# Fitting an antibody to the strands and loops of PCu(A)C

The surface in question is a patch of β-strands and connecting loops on the copper chaperone PCu(A)C from Thalassotalea. It mixes acidic side chains, aromatic rings and exposed backbone, and an antibody Fv covers it with both its heavy chain (HC) and light chain (LC).

Target: MKKILSLAFALFTFDIAAHHLIIEQPYAKETIPGSKVNSAYMVINNHSDKSLKLLSVTSPISDRIELHEHTFVDQMMKMQQVDAITIEAGDYVALQPHGYHLMIFKPKQALKAGKEIELSLYFDDGSTATIKVPVVGLSKKSNP

Starting Fv: VH: EVQLVESGGGLIQPGGSLRLSCAASGFTLSSFYMSWVRQAPGKGLEWVSVIDSGGKTYYADSVKGRFTISRDNSKNTLYLQMSSLRAEDTAVYYCARGGQRIFEYWGQGTMVTVSS VL: DIQMTQSPFTLSASVGDRVTITCRASQSFFVNVNWYQQKPGKAPKLLIYANRILVSGVPSRFSGSESGTDFTLTISSLQPEDFATYYCQQRYKGEWTFGQGTKVEIK

Backbone model:
Amino acid sequence: MKKILSLAFALFTFDIAAHHLIIEQPYAKETIPGSKVNSAYMVINNHSDKSLKLLSVTSPISDRIELHEHTFVDQMMKMQQVDAITIEAGDYVALQPHGYHLMIFKPKQALKAGKEIELSLYFDDGSTATIKVPVVGLSKKSNP
Amino acid sequence: EVQLVESGGGLIQPGGSLRLSCAASGFTLSSFYMSWVRQAPGKGLEWVSVIDSGGKTYYADSVKGRFTISRDNSKNTLYLQMSSLRAEDTAVYYCARGGQRIFEYWGQGTMVTVSS
Amino acid sequence: DIQMTQSPFTLSASVGDRVTITCRASQSFFVNVNWYQQKPGKAPKLLIYANRILVSGVPSRFSGSESGTDFTLTISSLQPEDFATYYCQQRYKGEWTFGQGTKVEIK
Repeated sequence: MKKILSLAFALFTFDIAAHHLIIEQPYAKETIPGSKVNSAYMVINNHSDKSLKLLSVTSPISDRIELHEHTFVDQMMKMQQVDAITIEAGDYVALQPHGYHLMIFKPKQALKAGKEIELSLYFDDGSTATIKVPVVGLSKKSNP
Repeated sequence: EVQLVESGGGLIQPGGSLRLSCAASGFTLSSFYMSWVRQAPGKGLEWVSVIDSGGKTYYADSVKGRFTISRDNSKNTLYLQMSSLRAEDTAVYYCARGGQRIFEYWGQGTMVTVSS
Repeated sequence: DIQMTQSPFTLSASVGDRVTITCRASQSFFVNVNWYQQKPGKAPKLLIYANRILVSGVPSRFSGSESGTDFTLTISSLQPEDFATYYCQQRYKGEWTFGQGTKVEIK
């Protein structure tokens, strides 16, 4: 009896599927000559019924990628690293200029418009999203 | 199917109190931001209050100190306790799921009329 | 306080017209704007989020764009079901703000 129940458990393995996250409009800015930092942006839409936190991002192109936030304090732009970005259930967060963004430090090669980089996003529930991110030039809107 | 049904509206005199309810179905209310948004007759939308998934509450300046948002997770119901009501509080009150950035799902609203 | 100044307040148009509605954010930096449609006697319906991303099932004649502090909803070819009031909305910190609304009426 117990052996049959144990076998039934093995036949119904619990699949820990990734949450229904959709990454919209990802892009990274091309490297400005002389700069050792690049930025990346996207919209993260959480279609699940659980709040999620983006904890970290990795890429083959850099050993150091950080989550950052721009805010205005007394009309001065401040930038600070954050430990996580929360995306509530049924809602979105935009990583955008003058808001949340990814800082890519010392990329192993210059990011050129028309190329792609790969980002892997790690969430607090243990799920991962790996995306291909186009590199765009001076303006995102002019990306033919 | 996500559904939100508001109730508890009605006619009340200035200075009175009223509690609005929003019964939620098709989702677990405590997993989401929940919100109240109002619309005076012939006017635009105005946010009133938001409760985040962790229970932190936010209020528009026009209602702060007079209105209290709360929820009863066992009944899957959102509340708005209104006190010291004024004529300018006259509006249709909508319950909405969301409020981190968007108000994704809306109820049909309940009318509150504050009249002397 | 954050303000969203929406224009025009009322717009008369014919079926097939291109319609443009603008919201201006009072802060001088980039912001995320969401757009809602409301028909008389009905609750609002989300159309666009994050300036330009269409909600699933929203017709492609709807589009959003931004330039500086100006945010635009465009209907490329107005249809009979598009006669409604449109609202922009944003959140900044603990403050949620709607524009005043634009009523699109039949000419």

Numbering is sequential along each chain, and residues without an HC or LC label belong to the target. Each design is compared with the parent sequence, the best one so far. Every structure and effect on binding is a computational call on a predicted interface, not a measurement.

## HC Phe32→Tyr

HC Phe32, in CDR-H1, rests against the target's Asp49, Ala89 and Gly90. With tyrosine in place, the target is predicted to be engaged about as well as by the parent sequence, which stays. The ring keeps the same neighbors, and its hydroxyl apparently adds little.

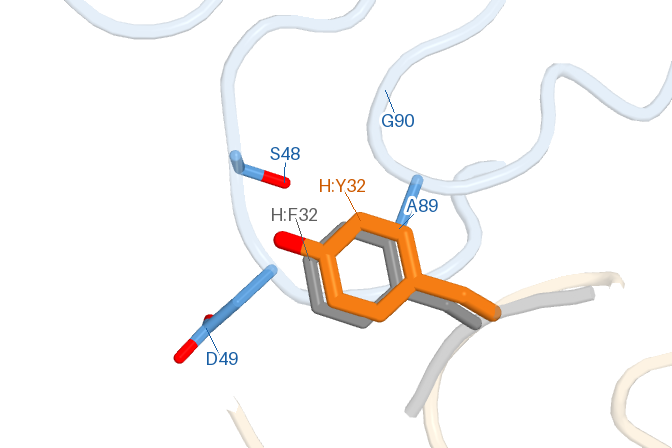
HC Phe32→Tyr near Asp49, Ala89 and Gly90, with the old side chain gray, the new one orange and target residues blue. In every panel, a dashed line is a polar contact in that particular model; some don't hold up in repeat predictions, and the text doesn't count them.

## HC Gly99→Ile

HC Gly99, in CDR-H3, only grazes Asp91. Isoleucine here likely makes a far poorer binder. No reliable pose emerges, perhaps because the loop cannot accommodate a branched side chain.

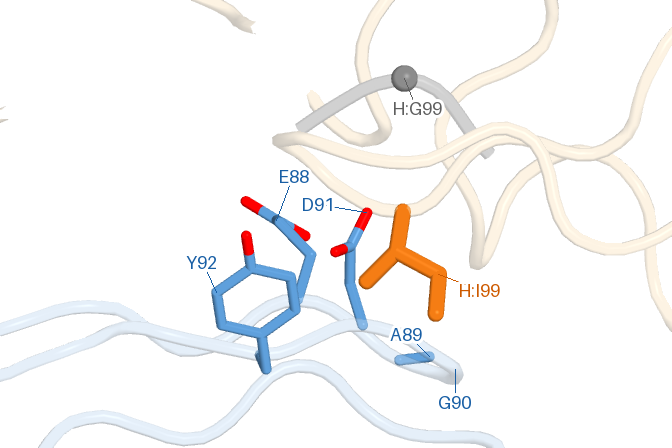
HC Gly99→Ile laid onto the parent's pose, beside target residues Glu88 to Tyr92.

## HC Phe32→Ile and HC Ile102→Val

HC Phe32 covers Asp49, Ala89 and Gly90, while HC Ile102 packs against Asp91 and Tyr92 and hydrogen-bonds to Asp91 through its backbone. When both replacements are introduced, predicted binding declines sharply. The complex has no dependable pose. Both side chains shrink, which may cost packing, but neither can be blamed alone.

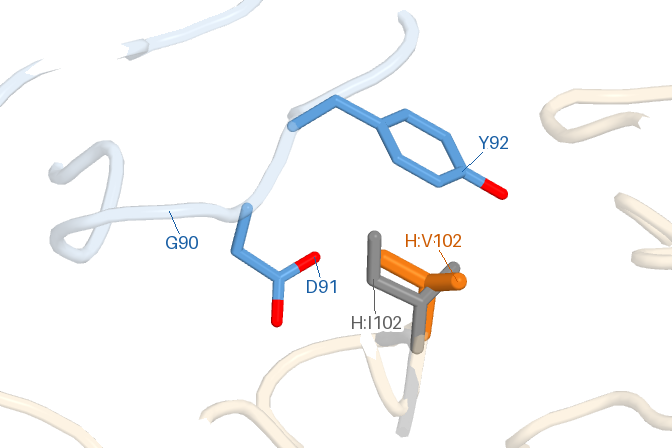
HC Ile102→Val near Gly90, Asp91 and Tyr92.

## HC Arg101→His

HC Arg101 lies against Tyr92, and its backbone bonds to Asp91. Modelled engagement by the histidine variant is essentially unchanged, so the parent stays. Histidine adds a hydrogen bond to Tyr92's backbone, but LC Asn34 and LC Ala50 each give up a contact with that tyrosine, possibly cancelling the benefit.

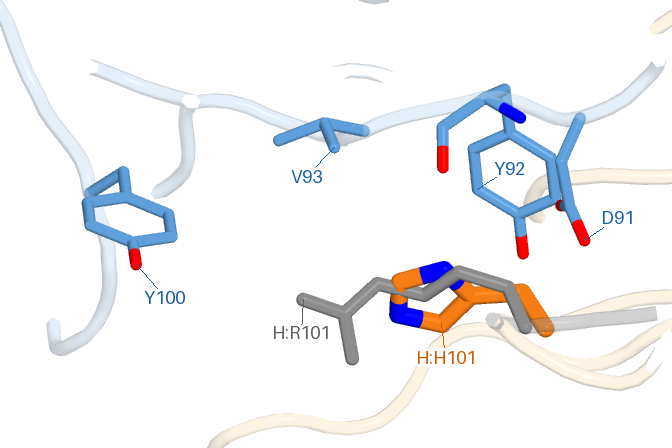
HC Arg101→His near Asp91, Tyr92 and Val93.

## HC Arg101→Asn

The same arginine, beside Asp91 and Tyr92, now becomes asparagine. This replacement is predicted to favor binding and is carried forward. Asparagine also bonds to Tyr92's backbone, but the LC contacts survive, and HC Glu104 gains packing on Gly90. A compact amide may reach the strand without disturbing its neighbors.

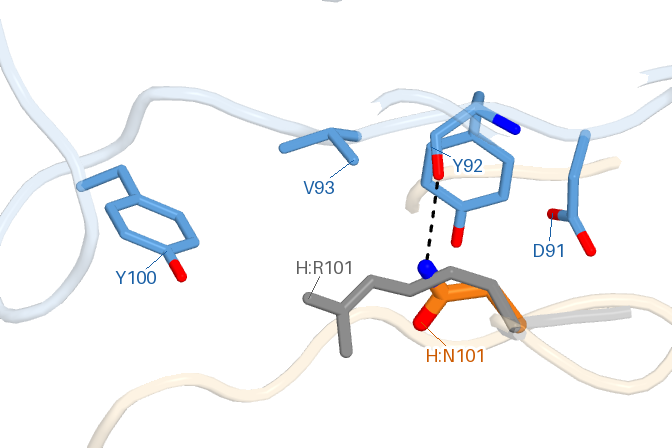
HC Arg101→Asn near Asp91, Tyr92 and Val93.

## HC Phe32→Tyr with HC Asn101 present

In the new parent, HC Phe32 touches Asp49 and Ala89. If tyrosine is introduced, the computed verdict is little change, and phenylalanine stays. Tyrosine holds on to Ala89 but loses Asp49, suggesting that either ring serves.

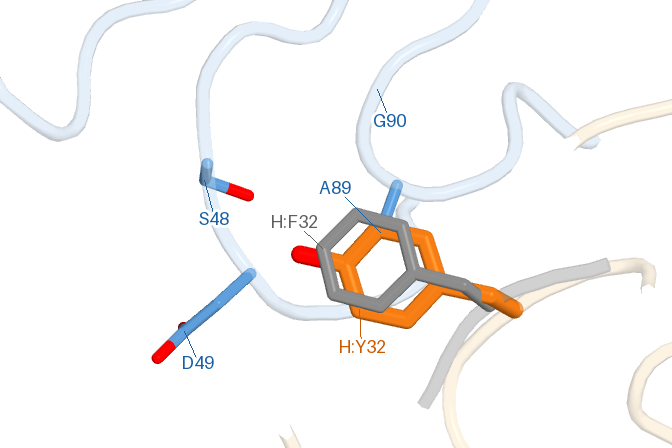
HC Phe32→Tyr near Ser48, Asp49 and Ala89.

## HC Glu104→Arg and LC Phe29→Arg

HC Glu104 packs against Gly90, and LC Phe29, in CDR-L1, brushes His98. With both arginines in place, predicted engagement is worse than the parent's. HC Arg104 draws back from Gly90, while LC Arg29 settles against His98. The contacts do not reveal which replacement is responsible.

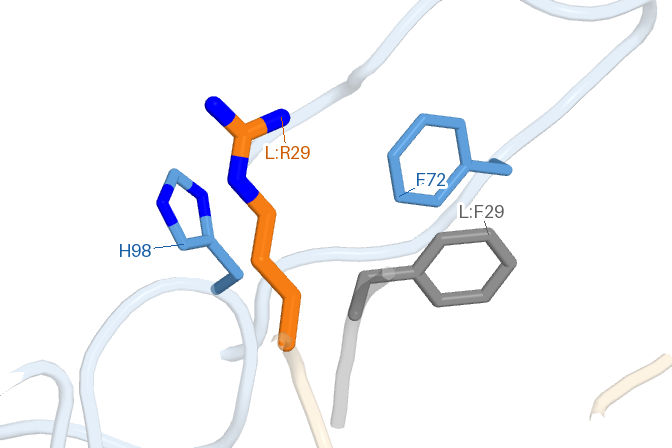
LC Phe29→Arg near Phe72 and His98.

## HC Ser31→Asp and LC Val31→Ala

HC Ser31 sits at the edge of Asp49 and Ala89, and LC Val31 lightly touches Gln96. The pair likely gives a poorer binder. The new aspartate lies near Asp49, where like charges could repel, and the alanine makes no lasting contact. HC Ser53 also loses its bond to Glu88, and HC Gln100 its bonds to the backbone of Thr86 and Glu88. Either replacement could contribute.

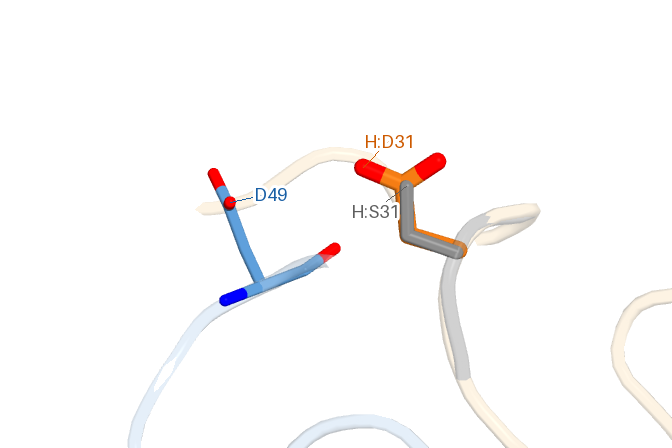
HC Ser31→Asp near Asp49.

## LC Tyr49→Arg

LC Tyr49, a framework residue, hydrogen-bonds to Glu24 and Asn45 and packs against Asn45 and Tyr92. When arginine is introduced, modelled binding declines. It keeps Tyr92 and bonds to His47, but leaves Glu24 and Asn45, and the pose shifts. A flat ring probably seats better here than a flexible, charged chain.

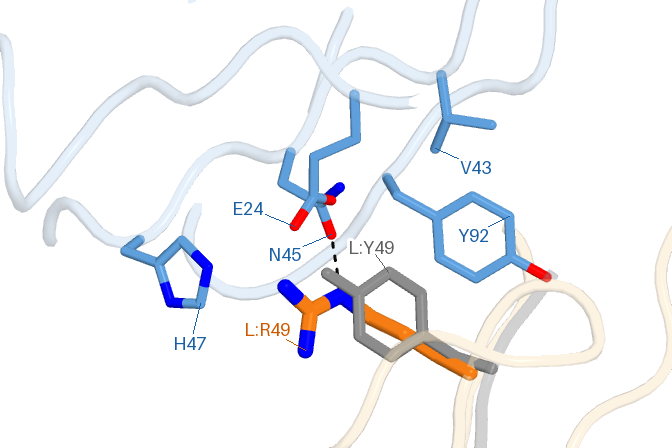
LC Tyr49→Arg among Glu24, Asn45, His47 and Tyr92.

## LC Ile53→Thr

LC Ile53, in CDR-L2, lies across Glu24, Gln25 and Val43. Predicted engagement by the threonine variant wanes. Threonine bonds to Gln25 but loses Val43, and HC Gln100 lets go of Thr86 and Glu88. The new bond seems a poor trade for nonpolar packing.

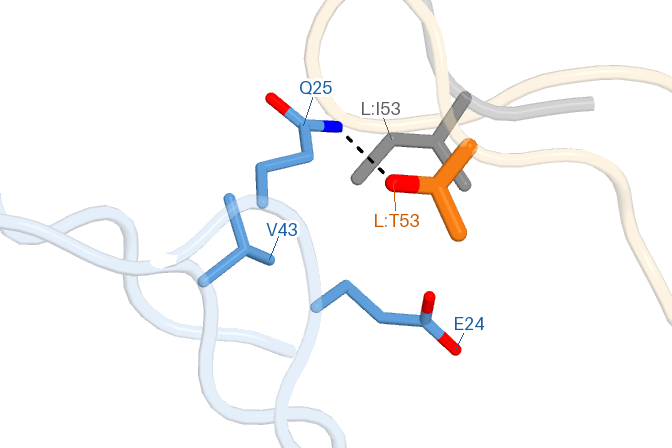
LC Ile53→Thr near Glu24, Gln25 and Val43.

## HC Gly99→Ser

HC Gly99 is still in only faint contact with Asp91. Serine here is predicted to disfavor binding strongly. It packs against Asp91 and bonds to it, yet HC Ser53 and HC Gln100 lose their bonds to the stretch from Thr86 to Glu88. Together with the isoleucine result, this suggests that the loop needs glycine's small size or backbone freedom.

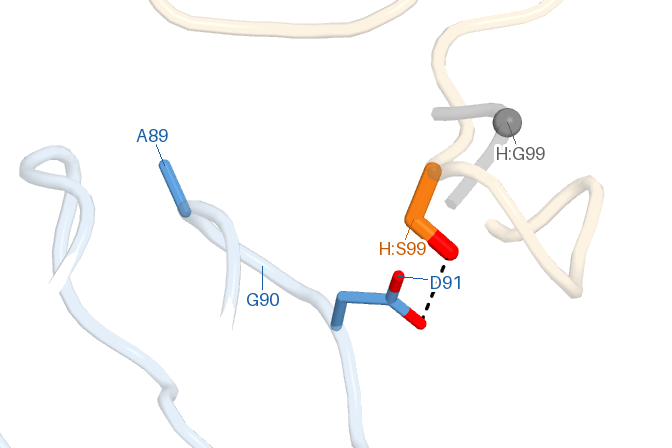
HC Gly99→Ser near Ala89, Gly90 and Asp91.

## LC Phe29→Leu

LC Phe29 just reaches His98. If leucine is introduced, the computed verdict is impairment. Leucine finds no steady partner on the target, perhaps lacking the ring's reach, though so light a contact explains little.

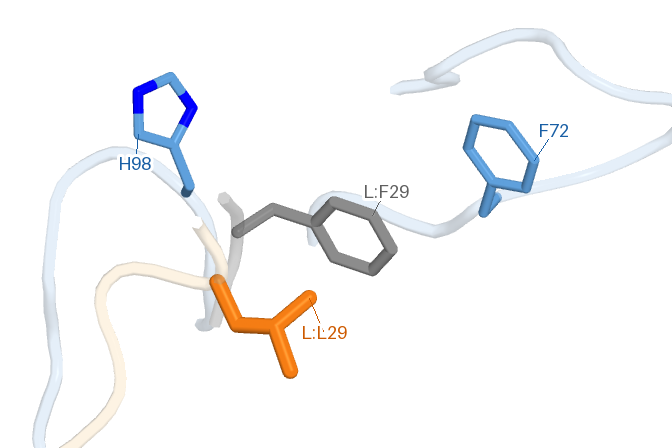
LC Phe29→Leu near Phe72 and His98.

## LC Phe30→His

LC Phe30 rests on the target's Gly99. With histidine in place, the target is predicted to be engaged better, and this design becomes the parent sequence. Histidine bonds to Glu69 and the backbone of His70, packs against Glu69, Gly99 and Tyr100, and pairs backbone to backbone with His98. LC Phe29 now packs against His98 too. The imidazole likely suits this polar site because it combines a flat ring with hydrogen-bonding nitrogens.

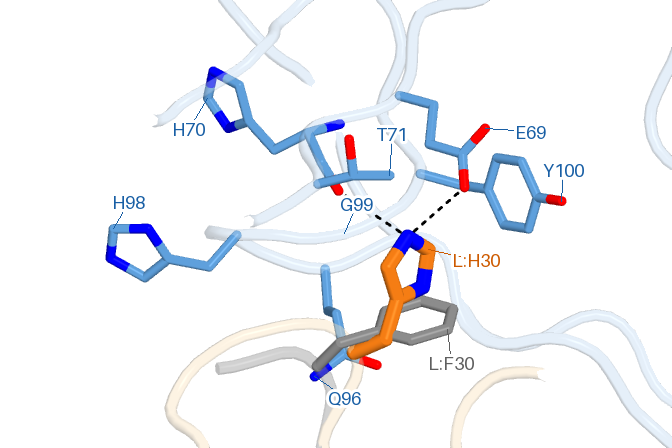
LC Phe30→His among Glu69, His70, His98, Gly99 and Tyr100.

## LC Asn32→Thr

LC Asn32 packs against Tyr92 and bonds to Gln96. Threonine here likely makes a poorer binder. Its hydrogen bond goes to Tyr92 instead, and LC His30 loses Glu69 and His70. The link to Gln96 may help hold CDR-L1 in position.

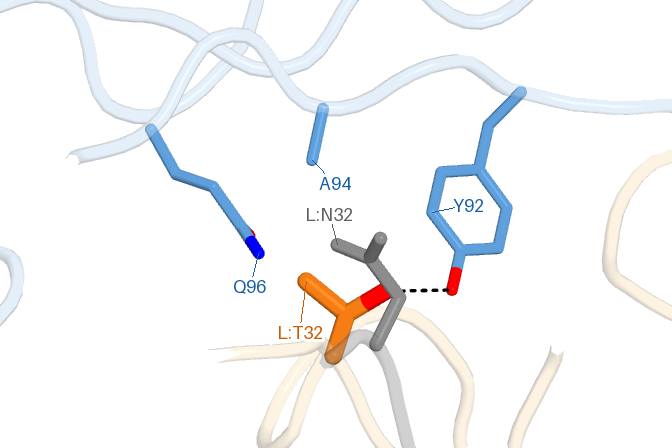
LC Asn32→Thr near Tyr92, Ala94 and Gln96.

## HC Tyr33→Leu and LC Tyr49→Phe

HC Tyr33 leans on Glu88, while LC Tyr49 bonds to Asn45 and packs against it and Tyr92. When both replacements are introduced, predicted binding improves, and both are carried forward. The packing survives at each site, although the bond to Asn45 disappears, as does that from HC Ser53 to Glu88. The hydroxyls appear dispensable, but the contacts neither explain the gain nor assign it to one replacement.

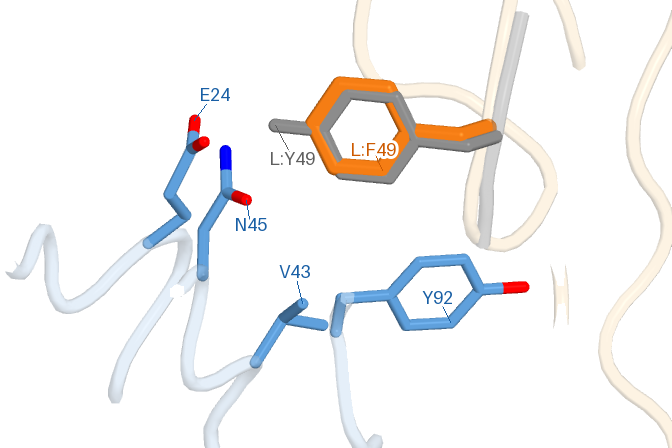
LC Tyr49→Phe near Val43, Asn45 and Tyr92.

## LC Val31→His and LC Arg52→Ser

LC Val31 now bonds to Gln96 through its backbone, and LC Arg52 packs against Gln25. Modelled engagement by this variant drops steeply. Serine bonds to Gln25, but the new histidine hardly reaches Gln96, and LC His30 loses His98, Gly99 and Tyr100. A displaced CDR-L1 is a plausible cause, though the replacements are not tested separately.

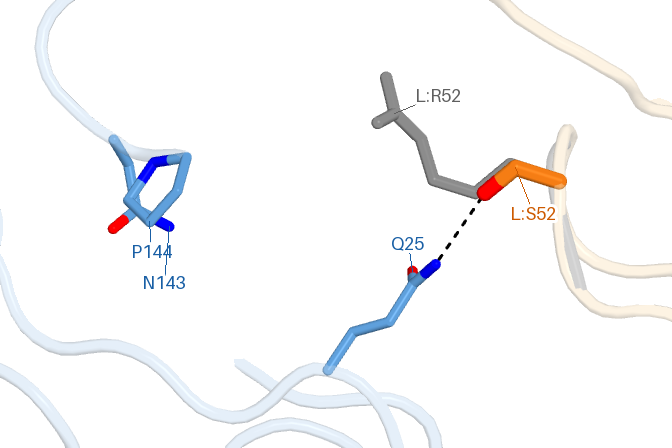
LC Arg52→Ser near Gln25, Asn143 and Pro144.

## LC Phe29→Leu and LC Phe49→Asn

LC Phe29 now packs against Phe72, Met77 and His98, and LC Phe49 against Asn45 and Tyr92. Together these replacements are predicted to disfavor binding strongly. No trustworthy pose remains. Removing both rings probably costs too much packing; the leucine was already unfavorable alone in an earlier parent, but the asparagine's share is unknown.

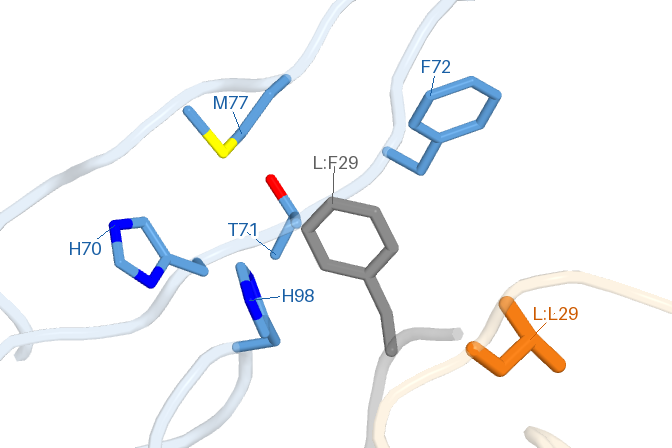
LC Phe29→Leu laid onto the parent's pose, near Phe72, Met77 and His98.

## What this target wants from a binder

The best design carries HC Tyr33→Leu, HC Arg101→Asn, LC Phe30→His and LC Tyr49→Phe. It is predicted to bind far better than the starting Fv, with a confidently modelled interface.

Final Fv: VH: EVQLVESGGGLIQPGGSLRLSCAASGFTLSSFLMSWVRQAPGKGLEWVSVIDSGGKTYYADSVKGRFTISRDNSKNTLYLQMSSLRAEDTAVYYCARGGQNIFEYWGQGTMVTVSS VL: DIQMTQSPFTLSASVGDRVTITCRASQSFHVNVNWYQQKPGKAPKLLIFANRILVSGVPSRFSGSESGTDFTLTISSLQPEDFATYYCQQRYKGEWTFGQGTKVEIK

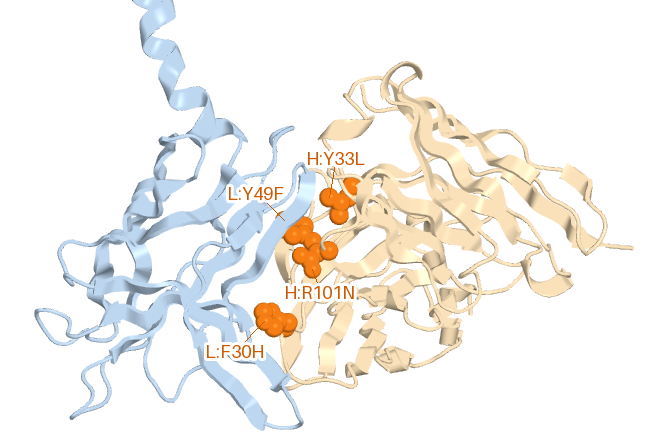
The final complex, with the target pale blue, the binder pale orange and the replaced side chains as orange spheres.

The predictions favor a CDR-H3 that hydrogen-bonds along the target from Thr86 to Tyr92, using HC Gln100, a compact amide at HC 101 and the backbone of HC Ile102, with glycine kept at HC 99. Nearby, HC 32 accepts phenylalanine or tyrosine, and leucine serves at HC 33.

On the light chain, they favor a ring at LC 49 against Asn45 and Tyr92, with LC Asn34 and LC Ala50 also holding that tyrosine, and nonpolar LC Ile53 over Val43. CDR-L1 does best with phenylalanine at LC 29, histidine at LC 30 facing Glu69, and LC Val31 and LC Asn32 bonded to Gln96.

They argue against a side chain at HC 99, against giving up the rings at LC 29 and LC 49 and, more tentatively, against negative charge beside Asp49. A new hydrogen bond is no guarantee of progress: several designs gain one yet are predicted to bind worse as HC Gln100 or LC His30 loses its hold.